The target is a two-component response regulator from Rhodospirillales.

Target sequence: MAGPARIMVIEDEPLIAMGIQMMLEGLGHEVPAVVDCAADAVAAAARERFDLVLADVRLKGDEDGIHAVERILALQPVAVLFLTGNPDELRLRGFDHMPVLAKPFVPASLERALKRLLAPI

Starting minibinder, 63 residues: MSREERKERFLELAEEQGLDPREFFRSLGMSEEETEALLDRIFGSFDPEFAVKLLRRVMRAAQ

This is the structural model for those sequences.
Amino acid sequence: MAGPARIMVIEDEPLIAMGIQMMLEGLGHEVPAVVDCAADAVAAAARERFDLVLADVRLKGDEDGIHAVERILALQPVAVLFLTGNPDELRLRGFDHMPVLAKPFVPASLERALKRLLAPI
Amino acid sequence: MSREERKERFLELAEEQGLDPREFFRSLGMSEEETEALLDRIFGSFDPEFAVKLLRRVMRAAQ
Repeated sequence: MAGPARIMVIEDEPLIAMGIQMMLEGLGHEVPAVVDCAADAVAAAARERFDLVLADVRLKGDEDGIHAVERILALQPVAVLFLTGNPDELRLRGFDHMPVLAKPFVPASLERALKRLLAPI
Repeated sequence: MSREERKERFLELAEEQGLDPREFFRSLGMSEEETEALLDRIFGSFDPEFAVKLLRRVMRAAQ
């Protein structure tokens, strides 16, 4: 798969979300949704289609990025990349087979992860 | 590199570019505690070189 992907970013800190968006747009992708909570992520997924959901595992509030992704996948098929500073959290929740990018990350590692996830079958 | 080392590297790089992140966020009305918590979140997400790039963009947007 070549060409820009449409990516939802789930991140509750506005400056971090801006940084992620800067990286993604610098790589040639579109970021039509940047949301800070699970409810808004689900609402965006109900309104439009995405090629990828890039989700921080930890979010403020009662629902985290794992909850958000579970609900999104009930609405549409979409590739998922989790961001976490604590990868054991995914393992303990039974999500250790999901793609993950460890924090902190550089743009090159984000690019490599996206290429793998968005590659043609 | 530890989180504290990344923070030190970021502040060093910011100073080399004439940037003062702590003064900037405090000038926006953030407490010292709020500023340090934000900086800690940024260093937990991005490498120091990208963090300085992000800061430059944020500070320029505030101009």

All structures and binding effects here are computed, and would need experiments to confirm them.

Step 1. What does F46L+F50L+V58F do to the starting design, our first baseline? The binder's loop residue F46 lies against target I16, G19, I20, M23 and F105. On binder helix 4, F50 touches target G19, M22 and M23, and V58 touches target L15.

Result: Predicted binding is greatly reduced, and no reliable bound arrangement emerges. The leucines may underfill the space the rings occupied, though the bulkier F58 could also contribute.

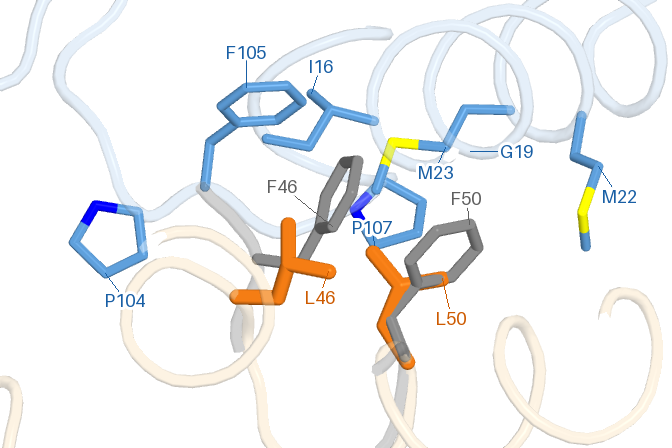
F46L+F50L overlaid on the baseline pose near target I16, M23 and F105, with old side chains gray, new ones orange and target residues blue. Dashes in these pictures mark polar contacts in a single prediction; the description keeps to bonds found in a majority of the models.

Step 2. How does D47Q+K53R fare? In the binder's loop, D47 rests on target V106, while K53 on helix 4 only grazes target M22.

Result: The pair is predicted to be deleterious. Both positions keep their contacts, but binder R41 loses its salt bridges to target E11 and D12 and its contact with I16. The cost may therefore be indirect.

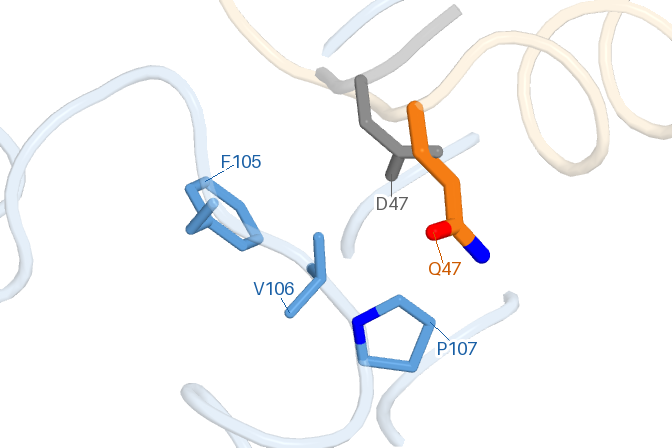
D47Q beside target F105, V106 and P107.

Step 3. What happens when F43W+F46Y enlarges two aromatic side chains? F43 on binder helix 3 brushes target P104, and F46 occupies the hydrophobic patch around target I20 and F105.

Result: Predicted binding falls sharply, with no dependable placement of the binder. Tyrosine's hydroxyl may be hard to bury among nonpolar residues, but its effect cannot be separated from the tryptophan's.

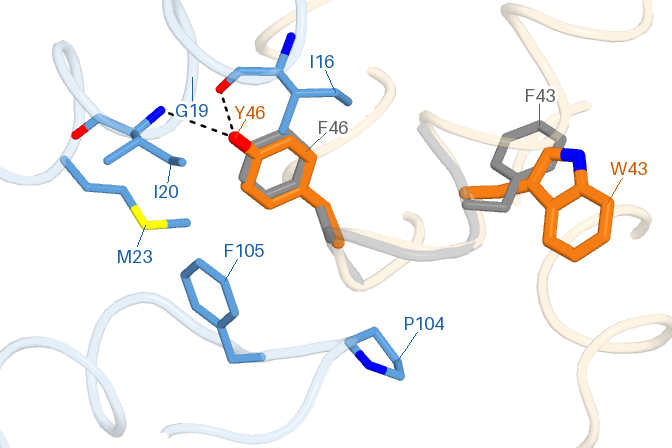
F43W+F46Y near target I20, M23, P104 and F105.

Step 4. What about F25Y+R57V? F25 on binder helix 2 contacts target L15, and R57 on helix 4 lies against target M22.

Result: Predicted binding is reduced. V57 still reaches M22, but Y25 only skims L15, which picks up contacts from binder I42 and L54. These additions may not make up for the looser fit of the ring.

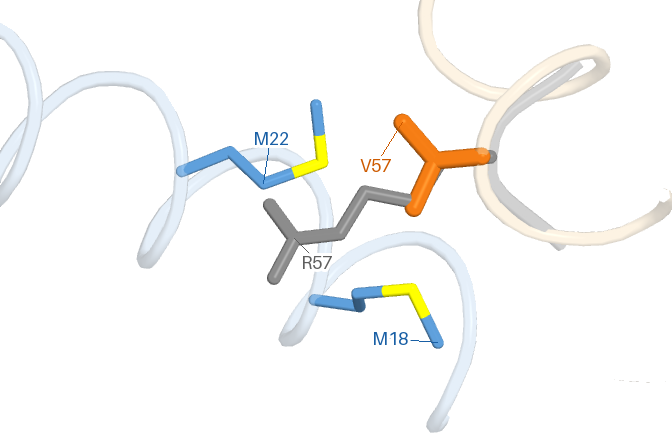
R57V next to target M18 and M22.

Step 5. How does an all-hydrophobic exchange, F25V+F46L+L54M, play out? Binder F25 touches target L15, F46 sits in its hydrophobic patch, and L54 on helix 4 covers target M18 and G19.

Result: It is predicted to be strongly deleterious, and the binder's position becomes uncertain. F46L has now appeared in two large losses, hinting that shape matters here as well as hydrophobicity, although neither step isolates it.

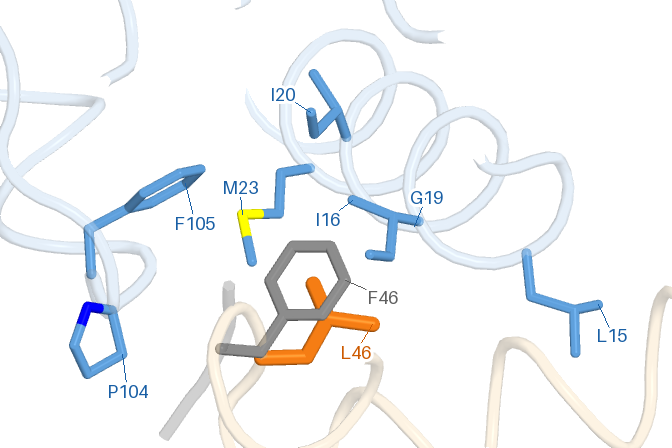
F46L among target I16, G19, I20, M23 and F105.

Step 6. What do the positive charges of F25R+L54K bring? In the baseline, these binder positions contact target L15, M18 and G19.

Result: Predicted binding is much reduced, with no convincing complex. A likely reason is that charged groups must shed water to sit on this nonpolar stretch of helix and get no salt bridge in return.

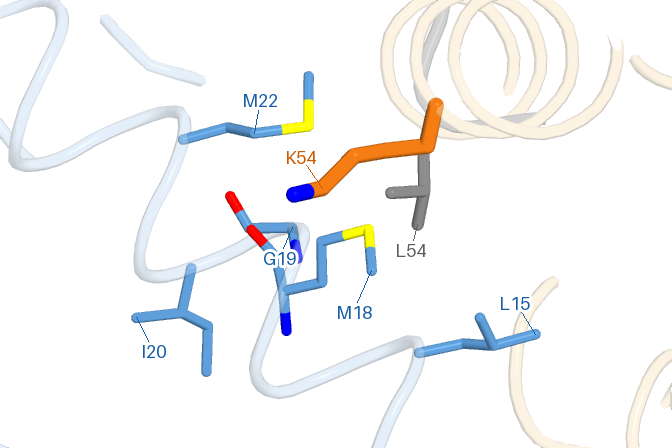
L54K superimposed on the baseline pose beside target L15, M18 and G19.

Step 7. How does the binder respond to R6Y+L54R+R57D? Its R6, on helix 1, touches target P104, while L54 and R57 lie along target M18, G19 and M22.

Result: The combination is predicted to be highly deleterious, leaving the binding mode unresolved. Charge at position 54 is again a suspect, and aspartate lacks the long carbon chain that arginine can lay against a methionine.

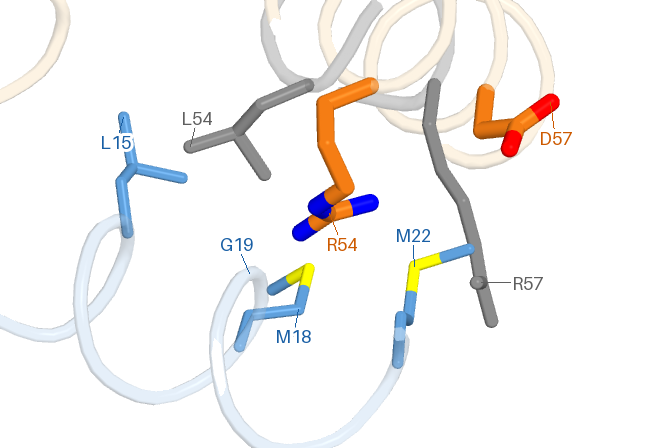
L54R+R57D facing target L15, M18, G19 and M22.

Step 8. What comes of adding bulk with S45L+L54W? S45 on binder helix 3 touches target I16 and makes a backbone-to-backbone hydrogen bond with target F105. Binder L54 sits over target M18 and G19.

Result: Predicted binding is reduced. The modelled complex is too uncertain to read contacts from, but tryptophan may be too large to fit against the target helix.

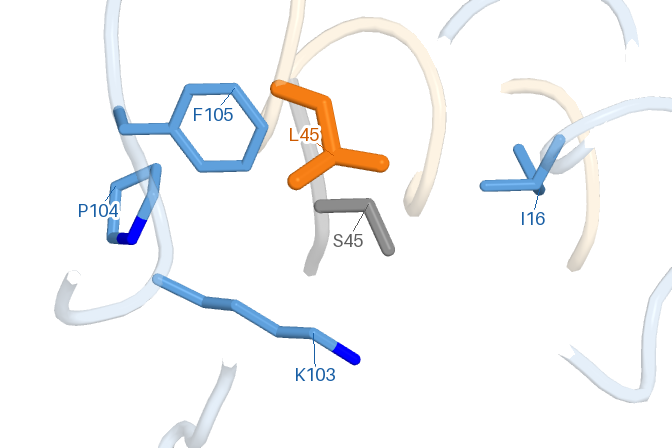
S45L near target I16, K103, P104 and F105.

Step 9. What is the effect of R41Y+F50Y? R41 on binder helix 3 forms salt bridges with target E11 and D12, touches E13 and I16, and lies near the target's like-charged K60. Binder F50 contacts target G19, M22 and M23.

Result: Predicted binding drops steeply, and the binder finds no clear position. Removing a positive charge from an acidic patch is a plausible cause, though F50Y may share the blame.

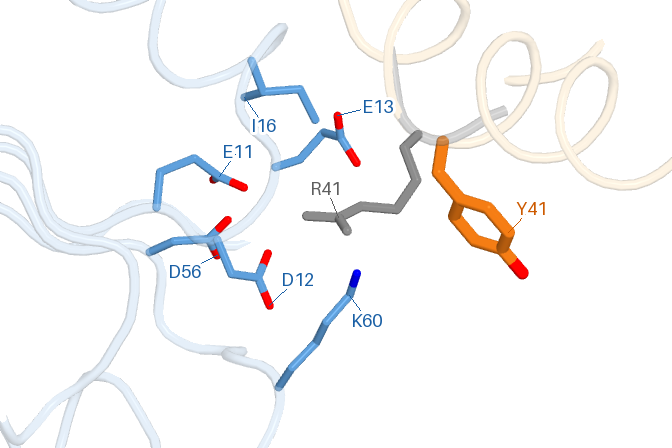
R41Y overlaid on the baseline pose near target E11, D12, E13 and K60.

Step 10. And with a different partner mutation, R41Y+D47V? This replaces the same salt-bridging arginine along with binder D47, which rests on target V106.

Result: This pair is predicted to be deleterious, so the starting design remains the baseline. Y41 hydrogen-bonds to target E11 and still touches E13 and I16. Binder V47 stays on V106, while binder L38 loses E13. A neutral hydrogen bond is probably a poor substitute for the salt bridges.

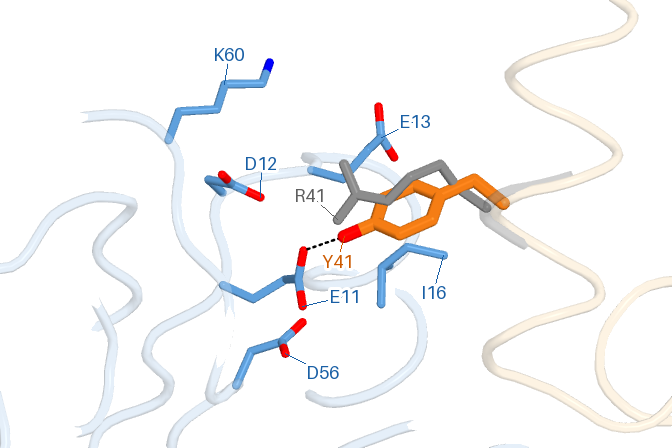
R41Y beside target E11, D12, E13 and I16.

Step 11. Where does F43V+S45Y+F50W lead? Binder F43 grazes target P104, S45 meets target I16 and the F105 backbone, and F50 lies on target G19, M22 and M23.

Result: Predicted binding is greatly improved, and all three mutations enter the baseline. Y45 keeps the serine's contacts and adds packing and hydrogen bonds with target E11, D56 and K103. W50 hydrogen-bonds to the backbone of target G19 and lies against M22, M23 and P107, while V43 hardly engages the target. Tryptophan plausibly suits this spot by pairing a broad nonpolar face with a hydrogen-bond donor, but no mutation can be credited alone.

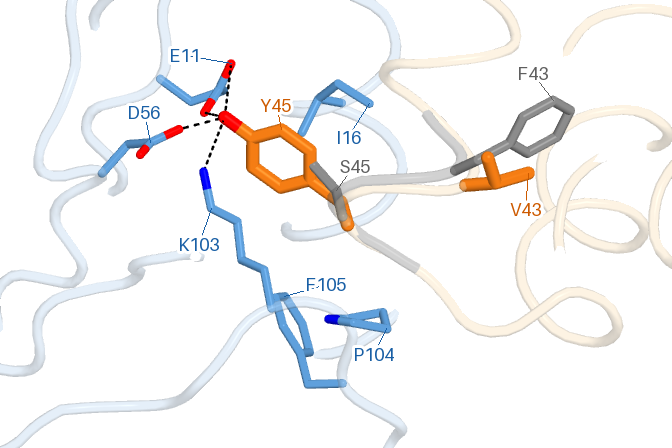
F43V+S45Y with target E11, I16, D56, K103 and P104.

Step 12. What does F46E+D47T do to the binder's loop? F46 still sits among target I16, G19, I20, M23 and F105, with D47 on target V106.

Result: The change is predicted to be severely deleterious, and no trustworthy pose remains. Burying a negatively charged glutamate in the hydrophobic patch is the likeliest problem.

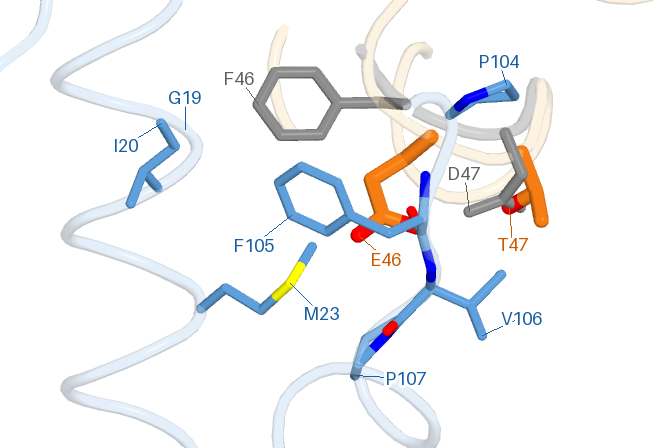
F46E+D47T placed on the baseline pose near target I20, M23, F105 and V106.

Step 13. How do the smaller side chains of Y45T+D47S perform? Binder Y45 hydrogen-bonds to target E11, D56 and K103, and D47 contacts target V106.

Result: They are predicted to be beneficial, and both join the baseline. T45 gives up those hydrogen bonds, keeps the backbone bond to target F105, and nestles against I16 and F105. S47 only brushes target P104, F105 and V106. The contacts do not readily explain the gain, but they suggest that the tyrosine's polar network was dispensable.

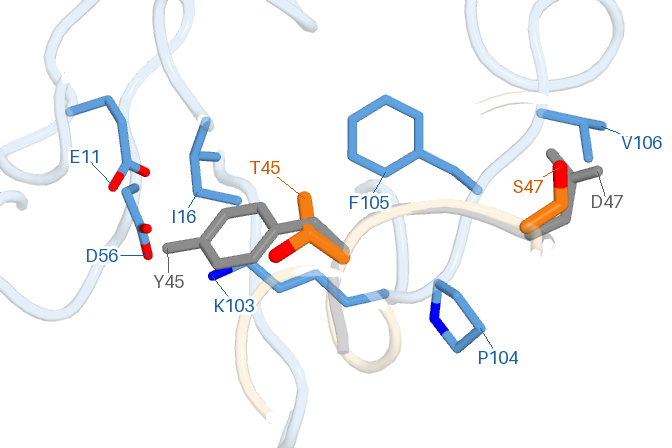
Y45T+D47S near target E11, I16, K103, F105 and V106.

Step 14. What if L54V+A61L redistributes bulk along binder helix 4? In the current baseline, L54 touches target L15, M18 and G19, while A61 has no lasting contact with the target.

Result: Predicted binding is improved, making this the new baseline. V54 contacts target L15, G19 and M22, and L61 takes up M18. Together they may spread nonpolar contact more comfortably along the target helix.

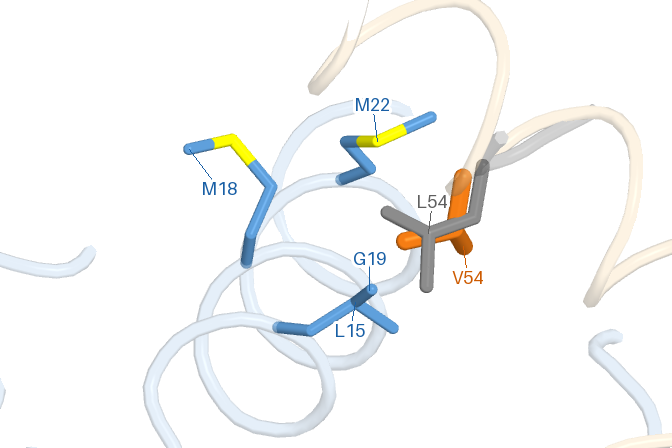
L54V against target L15, M18, G19 and M22.

Step 15. What follows from R41K+F46I, which preserves charge at one position and hydrophobicity at the other? Binder R41 now forms salt bridges with target E11, D12 and D56, and F46 fills its usual patch.

Result: Predicted binding is sharply reduced. K41 keeps E11 and D12 but misses D56, and I46 retains only target M23 and F105. New contacts elsewhere, including a backbone hydrogen bond from binder S47 to target F105, apparently cannot compensate. Arginine's broad charged tip, phenylalanine's ring, or both seem to matter.

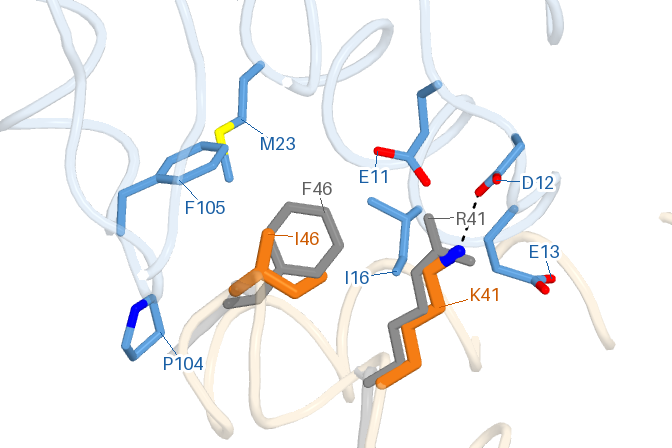
R41K+F46I with target E11, D12, I16, M23 and F105.

Step 16. How does F46L+W50Y compare with the baseline? Binder F46 spans target I16, G19, I20, M23 and F105. Binder W50 bonds to the G19 backbone and touches target M22, M23 and P107.

Result: The pair is predicted to be strongly deleterious. L46 reaches only F105. Y50 hydrogen-bonds to the backbone of target G19 and M23 but loses M22, and binder R41 ends up close to target K60. Lost hydrophobic packing probably outweighs the added hydrogen bonding.

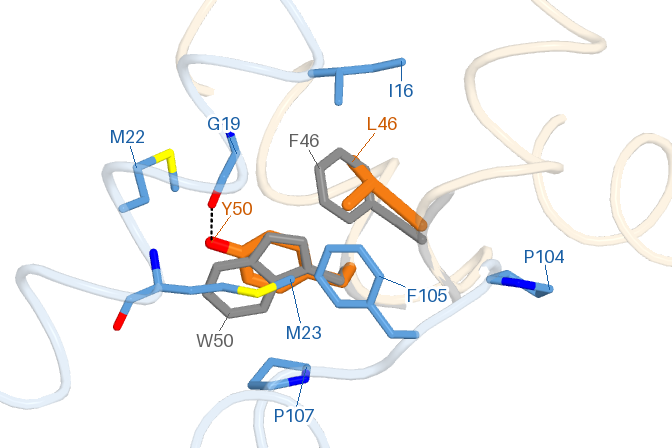
F46L+W50Y around target G19, M22, M23, F105 and P107.

Step 17. What happens with two new rings, R41Y+L61F? Binder R41 pairs with target E11, D12 and D56, and L61 rests on target M18.

Result: Predicted binding is greatly reduced. Y41 offers hydrogen bonds to E11 and D56 in place of salt bridges, and F61 makes no consistent target contact, although binder R57 now reaches M18. Both the missing charge and the disengaged ring may contribute.

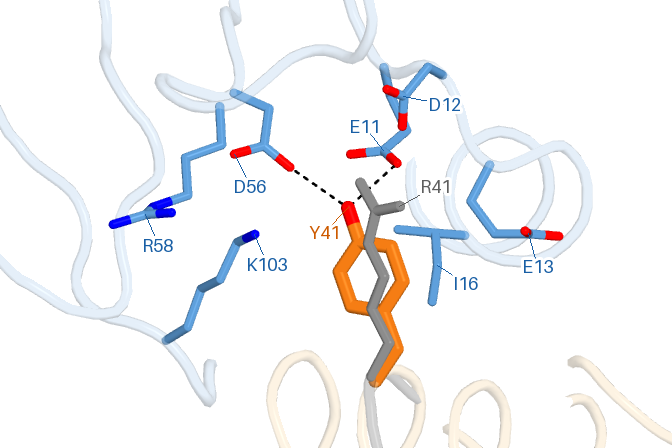
R41Y among target E11, D12, E13, I16 and D56.

Step 18. What does R6H+I42R change? Binder R6 touches target P104, and I42 on helix 3 now lies against target L15.

Result: It is predicted to be highly deleterious, with no reliable bound structure, so the baseline stands. Arginine is probably a poor neighbour for the nonpolar L15, though R6H may also play a part.

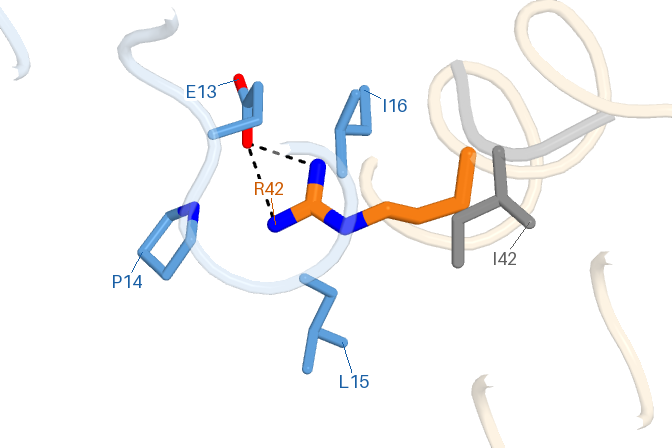
I42R near target E13, P14, L15 and I16.

The best design overall comes from step 14. It carries F43V+S45T+D47S+F50W+L54V+A61L relative to the start, with greatly improved predicted binding and a confidently modelled interface.

Final sequence: MSREERKERFLELAEEQGLDPREFFRSLGMSEEETEALLDRIVGTFSPEWAVKVLRRVMRLAQ

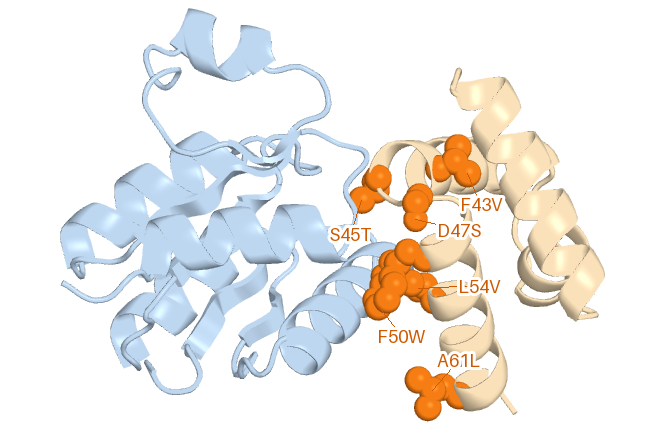
The final complex, with the target pale blue, the binder pale orange and side chains that differ from the start as orange spheres.

So what does this target want from a binder? Every step combines mutations, so preferences at single positions are inferences. At the centre, the predictions favor phenylalanine at binder position 46, seated among target I16, G19, I20, M23 and F105. Beside it they favor tryptophan at 50, which covers target M22, M23 and P107 and hydrogen-bonds to the G19 backbone. For the target's acidic E11, D12 and D56, they favor arginine at 41.

Along target L15, M18 and M22, the predictions favor a nonpolar binder face made of F25, I42, V54, V58 and L61, flanked by the long side chain of R57. Threonine suits binder position 45, where the backbone pairs with target F105, at least with a small serine at 47. They disfavor replacing F46 or R41, even with similar residues, putting charge at binder positions 25, 42, 46 or 54, and introducing bulky rings at 54, 58 or 61.